The site on YbeY, an rRNA maturation RNase from Candidatus Shapirobacteria, posed a problem of mixed chemistry. A helix rich in arginine and lysine lay beside a patch of aromatic rings, with acidic side chains on a nearby strand and loop. A binder had to cover the rings while accommodating charges of both signs.

Target sequence, possibly a single domain of the protein: MFSINVNFVDSRTMRRFNKKYRNLDKPTTVLTFYYGEDQVVKDTCLGEVFICLAQAKKQNLTVTKLIIHGFSNLLSQIPAAKLKST

Starting nanobody (VHH): EVQLVESGGGTVQPGGSLRLSCEVSGTGFIISELGWDRQAPGKQRELVATIDDDGSTDYADSVKGRFAISRDKDKNTVYLEMNNLKPEDTAVYYCDVLIRGLRRPPPRISWGQGTQVTVSS

Here is the predicted structure of the unmutated complex.
Amino acid sequence: MFSINVNFVDSRTMRRFNKKYRNLDKPTTVLTFYYGEDQVVKDTCLGEVFICLAQAKKQNLTVTKLIIHGFSNLLSQIPAAKLKST
Amino acid sequence: EVQLVESGGGTVQPGGSLRLSCEVSGTGFIISELGWDRQAPGKQRELVATIDDDGSTDYADSVKGRFAISRDKDKNTVYLEMNNLKPEDTAVYYCDVLIRGLRRPPPRISWGQGTQVTVSS
């Protein structure tokens, strides 16, 4: 069973993360950070999903949709060999 | 845990200069970026300047050409040189740090308690 960590951040923090790690100087609704294969092997947590509620409200998106999007993004980063063993 | 201690605030006349310092301490993290924010009375906190781990800097338009951010990696200290100060620069200035854990890549941000800068005649 895979899991994710979900964190909520304000628009200012999201903009800073988006600029630093995605080179886009604007806030966004969701960002994902994959922990990498070593961490996934140890504790099955895929990574972390940052959600900005203020941006979600502006774009009329639910937190549930953003969590699902973040989880799907992180699942797509798992190597095929790891998926077969779990 | 990360700890941030700002110093160097005070009262100056318009056109004056101040240098803010922020010492970053603690263990169990990697510094990805350092910065300065400010919050004027009745306004929201705004990012003023940042410096990356590779030395790249960025500034708010309102302070470009007047403020300069720098760091001393040996002392884990970040500085903000503020020149040609104006009354609209009056604010509490916060040091900030963008960190990540040694074993987990997701970022975290922390702020100091702030130092007051007052520009008045």

All structures and binding effects here were predicted by a model, and experiments might show otherwise. Residues were numbered sequentially along each chain, with no antibody numbering scheme.

At the start, the binder's Glu33, Asp37, Asp52, Asp53, Asp58 and Asp96 formed salt bridges with the basic helix, while its CDR3 loop lay across the aromatic patch. Each mutant was made from, and compared with, the best design so far, called the reference.

## Mutant 1: Arg108Tyr

Arg108Tyr, in CDR3, was computed to be unfavorable. The arginine had formed a salt bridge with target Glu48, which a neutral phenol could not reproduce. Loss of that pairing was a plausible cause, although the mutant could not be placed reliably enough to read its contacts. The starting design remained the reference.

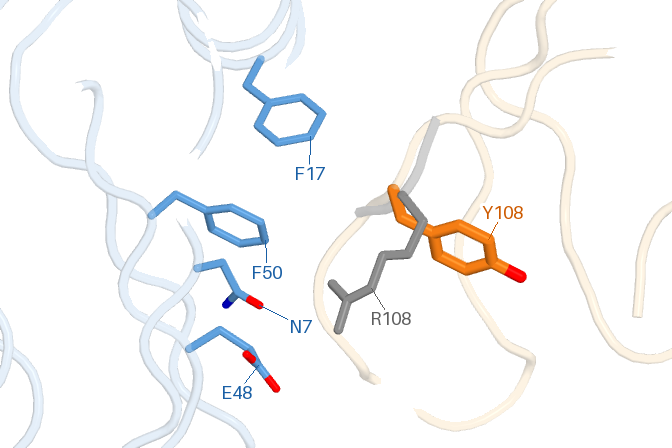
Arg108Tyr near target Asn7, Phe17, Glu48 and Phe50, with the old side chain in gray, the new one in orange and target residues in blue. These views use one predicted model apiece and draw its polar contacts as dashes; only those that persist from model to model count as bonds in the text.

## Mutant 2: Ser32Val and Pro105Val

Combining Ser32Val in CDR1 with Pro105Val in CDR3 gave a poorer predicted binder, and neither edit was kept. Ser32 had made a backbone hydrogen bond to target Lys20 and a hydrogen bond to Tyr21, while Pro105 had rested against target Tyr35. No dependable binding geometry emerged. Valine offered neither serine's hydroxyl nor proline's backbone restraint, and either loss could have mattered.

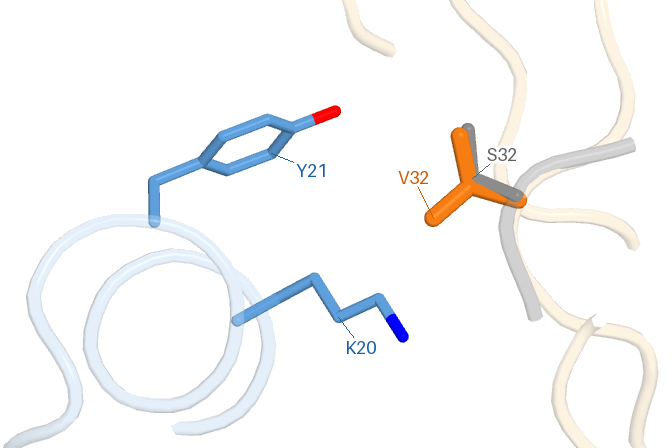
Ser32Val beside target Lys20 and Tyr21.

## Mutant 3: Asp52Gly and Leu98Met

With Asp52Gly in CDR2 and Leu98Met in CDR3, the modelled interface improved. Gly52 gave up the aspartate's salt bridge to target Lys20 and only grazed that residue. Met98 retained leucine's packing against target Phe17, Lys20 and Tyr21 and also reached Arg16. The longer, flexible methionine may have fitted better among the rings and the hydrocarbon stems of the basic residues, but its contribution was not isolated. Both edits entered the reference.

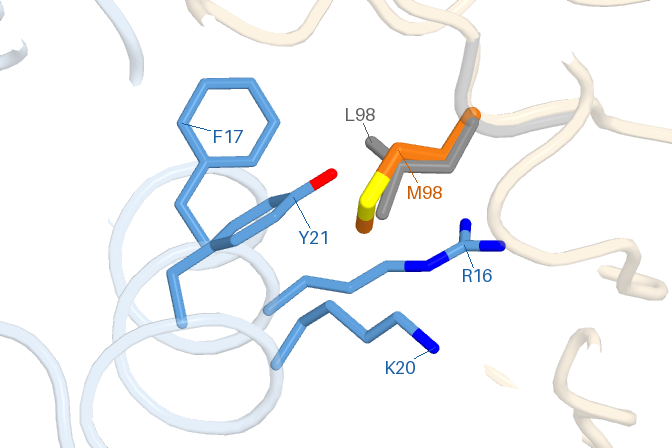
Leu98Met among target Arg16, Phe17, Lys20 and Tyr21.

## Mutant 4: Arg103Pro and Pro107Ala

The CDR3 edits Arg103Pro and Pro107Ala sent computed binding sharply down and were dropped. Arg103 had only brushed target Gln39, whereas Pro107 had nestled among target Phe17, Tyr21, Phe33 and Phe50. The mutant's placement was uncertain. Alanine probably underfilled that aromatic cluster, though a new proline at 103 could also have distorted the loop.

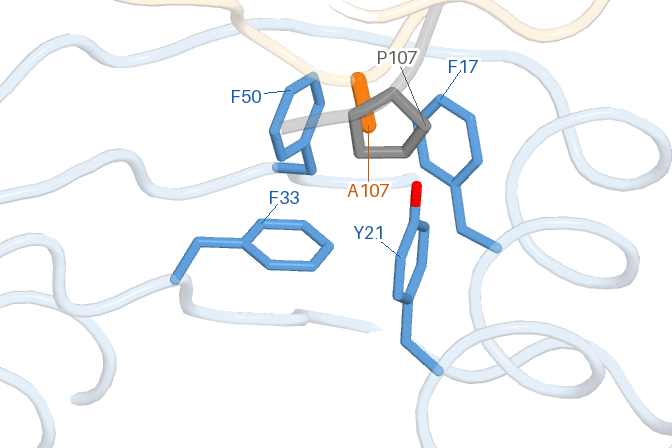
Pro107Ala with target Phe17, Tyr21, Phe33 and Phe50.

## Mutant 5: Glu33Tyr and Thr50Leu

Glu33Tyr in CDR1, together with Thr50Leu in CDR2, was computed to be strongly unfavorable. Glu33 had formed a salt bridge with target Arg16, which Thr50 had scarcely reached. The model found no convincing arrangement for the mutant. Removing the charge partner or adding bulk around Arg16 could have been responsible, and both edits were discarded.

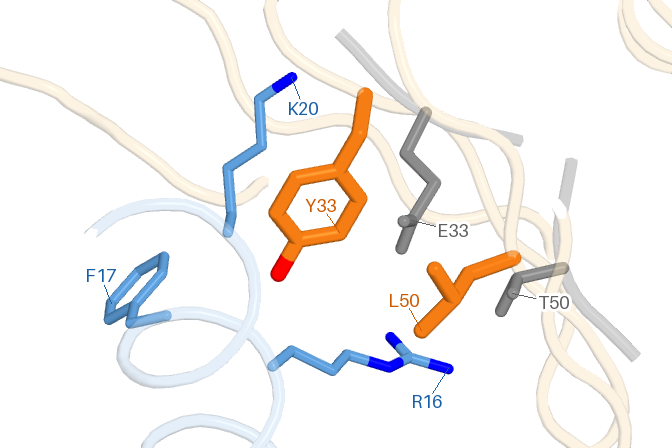
Glu33Tyr and Thr50Leu near target Arg16, Phe17 and Lys20.

## Mutant 6: Arg108His

The modelled interface deteriorated with Arg108His in CDR3. The salt bridge to target Glu48 disappeared, histidine found no lasting partner, and binder Pro105 lost its packing against target Tyr35. Being shorter and mostly neutral, histidine probably lacked both the reach and the charge for this position. Arg108 stayed.

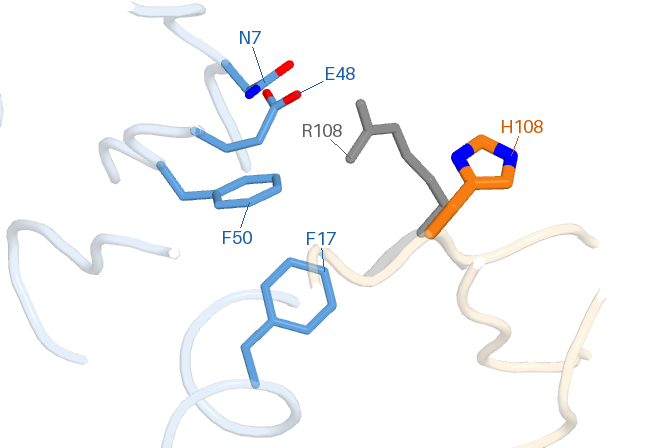
Arg108His with target Asn7, Phe17, Glu48 and Phe50.

## Mutant 7: Asp96Glu and Arg103Gly

The mutant carrying Asp96Glu and Arg103Gly, both in CDR3, was a far poorer predicted binder and was set aside. In the reference, Asp96 formed a salt bridge with target Arg16, and Arg103 made only glancing contact with target Gln39. The new complex was too uncertain to interpret. Glutamate's extra methylene may have misplaced the charge, or glycine may have loosened the loop. Since mutant 4 had also removed Arg103, a role for that arginine could not be excluded.

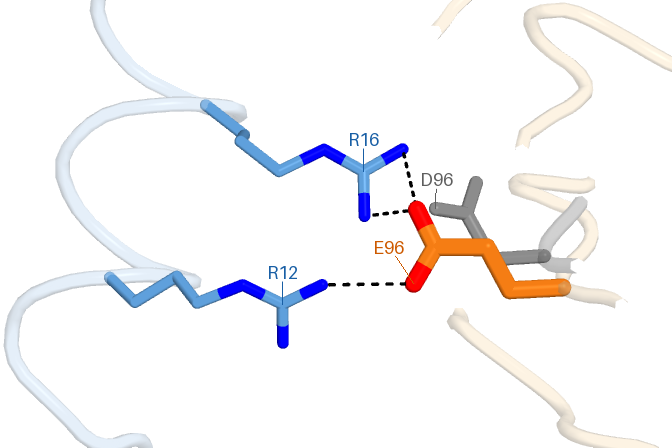
Asp96Glu beside target Arg12 and Arg16.

## Mutant 8: Pro107Gly

Computed binding went down steeply with the single CDR3 edit Pro107Gly. The proline's contacts with target Phe17, Tyr21, Phe33 and Phe50 gave way to a complex with no well-defined geometry. A proline ring can both pack against aromatic faces and restrain the backbone, and glycine probably forfeited both benefits. This edit isolated the importance of Pro107, which was retained.

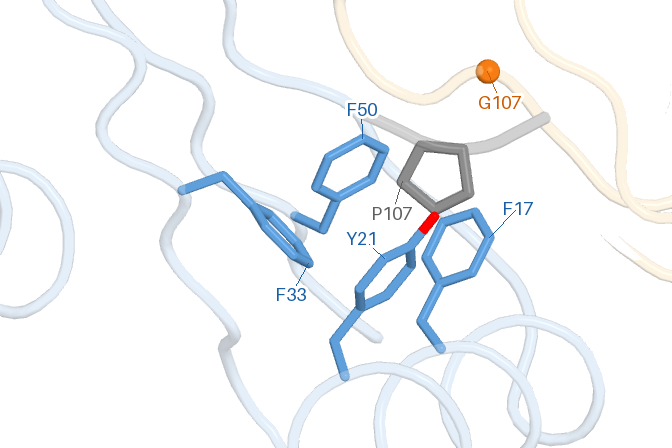
Pro107Gly among target Phe17, Tyr21, Phe33 and Phe50.

## Mutant 9: Pro106Gly

Pro106Gly, one residue earlier in CDR3, was computed to be favorable. Proline had lain against target Phe33, Tyr35, Glu48 and Phe50, whereas glycine made a backbone hydrogen bond to Glu48. Binder Arg100 also gained packing against target Tyr21. Glycine has a backbone NH that proline lacks, and its flexibility may have let the loop settle into a fit worth more than the lost packing. This mutant became the reference.

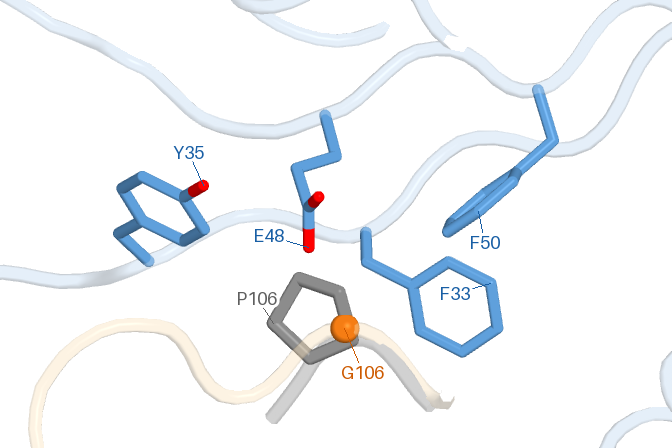
Pro106Gly with target Phe33, Tyr35, Glu48 and Phe50.

## Mutant 10: Gly106Gln

After Gly106Gln, the modelled interface deteriorated markedly. The backbone hydrogen bond to target Glu48 was lost, and glutamine made no persistent contact in return. Binder Asp58 no longer sat near the like charge of target Asp25, but any relief was insufficient. The CDR3 loop may have needed a backbone shape or close approach that glutamine could not manage, so Gly106 was kept.

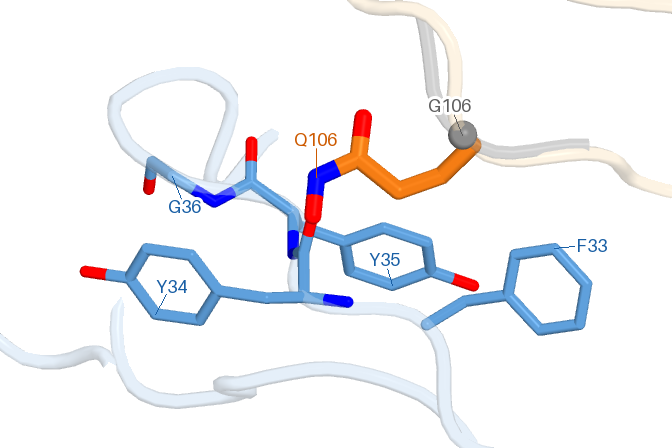
Gly106Gln near target Phe33, Tyr34, Tyr35 and Gly36, with the old binder laid onto the new pose.

## Mutant 11: Arg104Pro

Arg104Pro in CDR3 left computed binding about the same. Arginine had packed against target Tyr35, and proline leaned on target Glu48 instead. One contact may have offset the other, suggesting some tolerance at this position. The reference did not change.

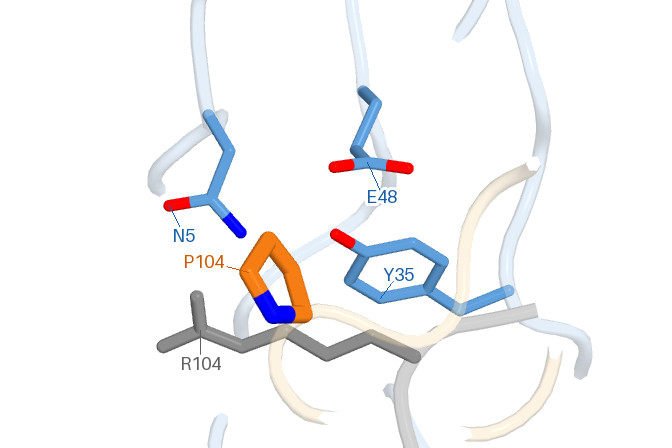
Arg104Pro near target Asn5, Tyr35 and Glu48.

## Mutant 12: Ile99Trp

Ile99Trp in CDR3 was computed to be roughly neutral and was not adopted. Neither side chain engaged the target consistently, so the larger ring apparently added no useful surface. Binder Arg100 lost its packing against target Tyr21 without an evident cost.

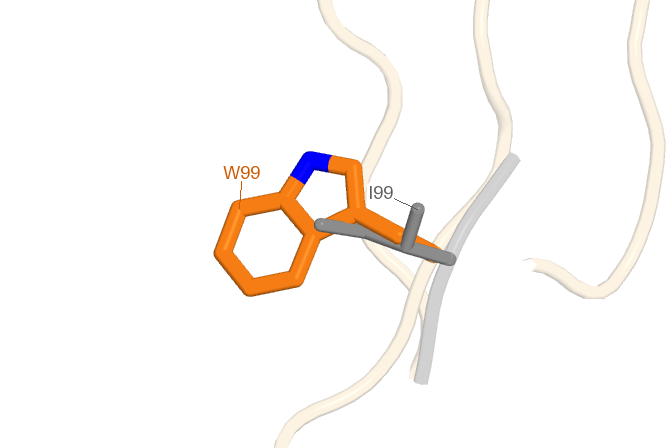
Ile99Trp, with no target residue close enough to be drawn.

## Mutant 13: Arg108Phe

Arg108Phe in CDR3 produced a much poorer predicted binder and was rejected. A marginal contact with target Phe17 replaced the salt bridge to Glu48. Target Tyr35 gained a backbone hydrogen bond with binder Gly106 but lost its packing with binder Arg104. Tyrosine, histidine and phenylalanine had now each fallen short of arginine, suggesting that this position needed a long, positive side chain despite the aromatic rings nearby.

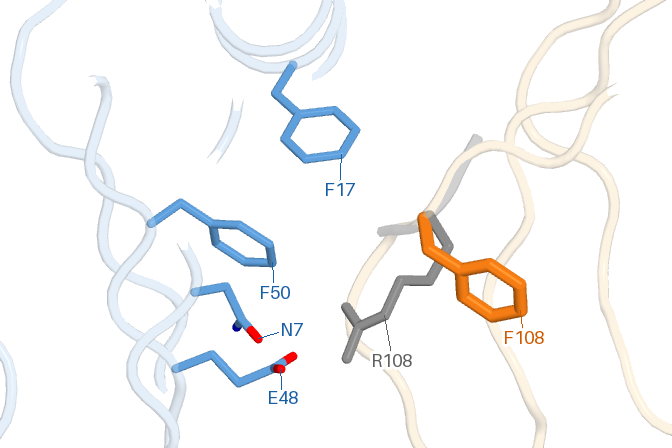
Arg108Phe beside target Asn7, Phe17, Glu48 and Phe50.

## Mutant 14: Gly52Asn

With Gly52Asn in CDR2, computed binding was essentially unchanged. Where glycine had hardly reached target Lys20, asparagine hydrogen-bonded to it and packed against it. Meanwhile, binder Arg103 came close to the like charge of target Lys42. That repulsion may have cancelled the gain, or the new hydrogen bond may have been worth little in competition with water. Gly52 remained.

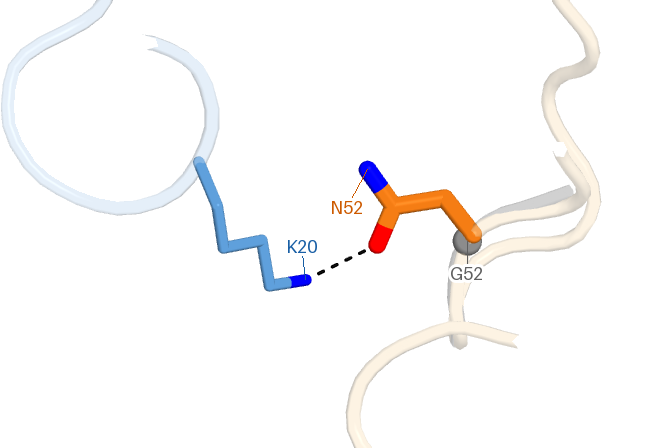
Gly52Asn beside target Lys20.

## Mutant 15: Ser32Leu

Ser32Leu in CDR1 yielded a comparable predicted binder and was not carried forward. The backbone hydrogen bond to target Lys20 survived. Target Tyr21 lost its hydrogen bond to the serine and its packing with binder Met98 and Arg100, but gained a backbone hydrogen bond with binder Pro105. The serine hydroxyl thus seemed dispensable, making its loss alone an unlikely explanation for mutant 2.

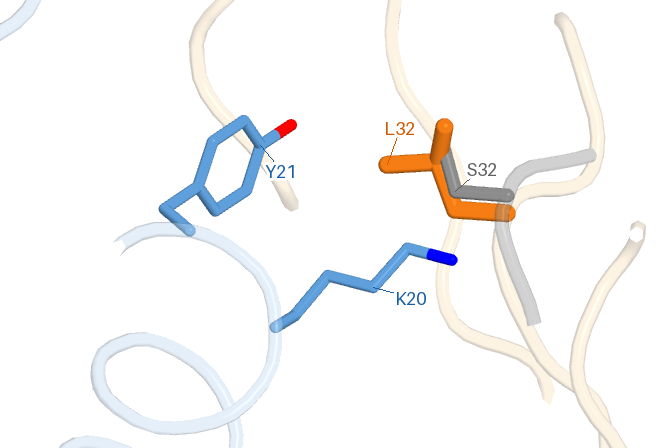
Ser32Leu with target Lys20 and Tyr21.

## Mutant 16: Pro107Trp

Pro107Trp in CDR3 was computed to be highly unfavorable, and the reference stood. Proline had fitted against target Phe17, Tyr21, Phe33 and Phe50, but with tryptophan the binder had no trustworthy placement. The indole was probably too large. Taken with the glycine and alanine mutants, this suggested that the cluster favored proline's particular size and rigidity.

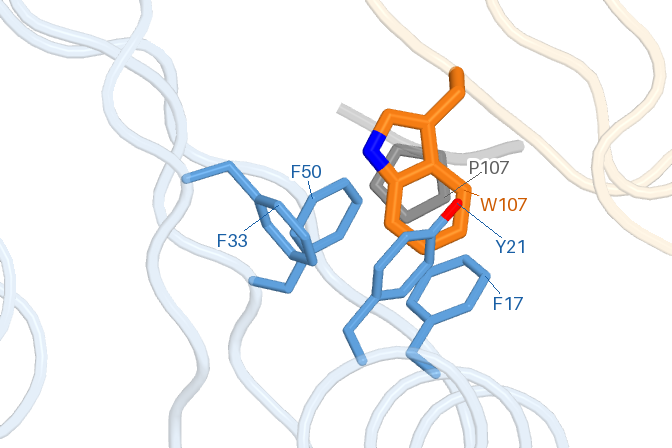
Pro107Trp laid onto the earlier design's pose, with target Phe17, Tyr21, Phe33 and Phe50.

## Mutant 17: Arg100Tyr

Computed binding went far down with Arg100Tyr in CDR3, so arginine was kept. It had packed against target Tyr21, which tyrosine only skimmed, and binder Gly106 gained a backbone hydrogen bond to target Tyr35. These contacts did not explain so large a drop, because mutants 12 and 15 had lost the same packing with little effect.

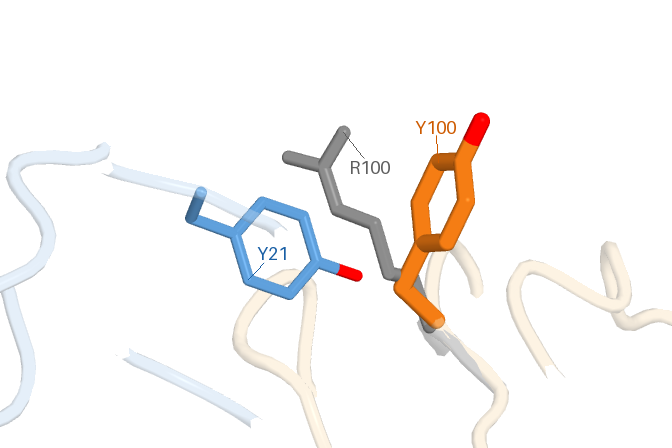
Arg100Tyr beside target Tyr21.

## Mutant 18: Gly101Arg

The modelled interface improved with Gly101Arg in CDR3. Glycine had made no sustained contact, whereas arginine formed a salt bridge with target Glu48, joining binder Arg108 at that carboxylate. Binder Arg104 gained a backbone hydrogen bond to target Gln39, and binder Asp58 was no longer close to target Asp25. The added charge pairing probably helped anchor the loop, and the edit was kept.

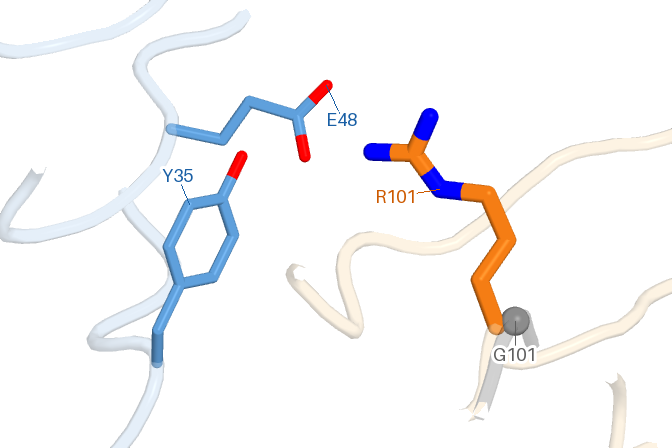
Gly101Arg near target Tyr35 and Glu48.

## The final design and the target's preferences

Mutant 18 was the best design overall and a far better predicted binder than the start, with a confidently modelled interface. It carried Asp52Gly, Leu98Met, Gly101Arg and Pro106Gly.

Final sequence: EVQLVESGGGTVQPGGSLRLSCEVSGTGFIISELGWDRQAPGKQRELVATIGDDGSTDYADSVKGRFAISRDKDKNTVYLEMNNLKPEDTAVYYCDVMIRRLRRPGPRISWGQGTQVTVSS

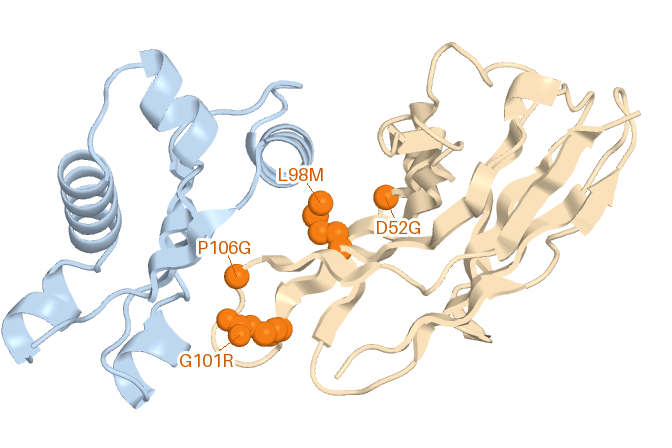
The whole final complex, with the target in pale blue, the binder in pale orange and the side chains that differ from the start as orange spheres.

At the aromatic patch, the predictions favored a compact, rigid proline at binder position 107, set among target Phe17, Tyr21, Phe33 and Phe50, with glycine before it at 106. Methionine at 98 extended the packing along the helix, although its benefit was seen only together with Gly52. At the acidic edge, they favored arginines at 101 and 108, both paired with target Glu48. Arginine was also preferred over tyrosine at 100, for unclear reasons.

Along the basic helix, the modelled interface retained acidic partners: binder Glu33 and Asp96 for target Arg16, Asp37 for Arg12, Asp58 for Lys19 and Asp53 for Lys20. Of these binder residues, only Glu33 and Asp96 were edited, each in a strongly unfavorable pair, so their individual weights remained uncertain. Binder positions 32, 52, 99 and 104 tolerated the single edits tried, without gain.

The predictions argued against shrinking or enlarging the binder's Pro107, placing glutamine at 106, putting tyrosine at 100, or trading Arg108 for an aromatic ring.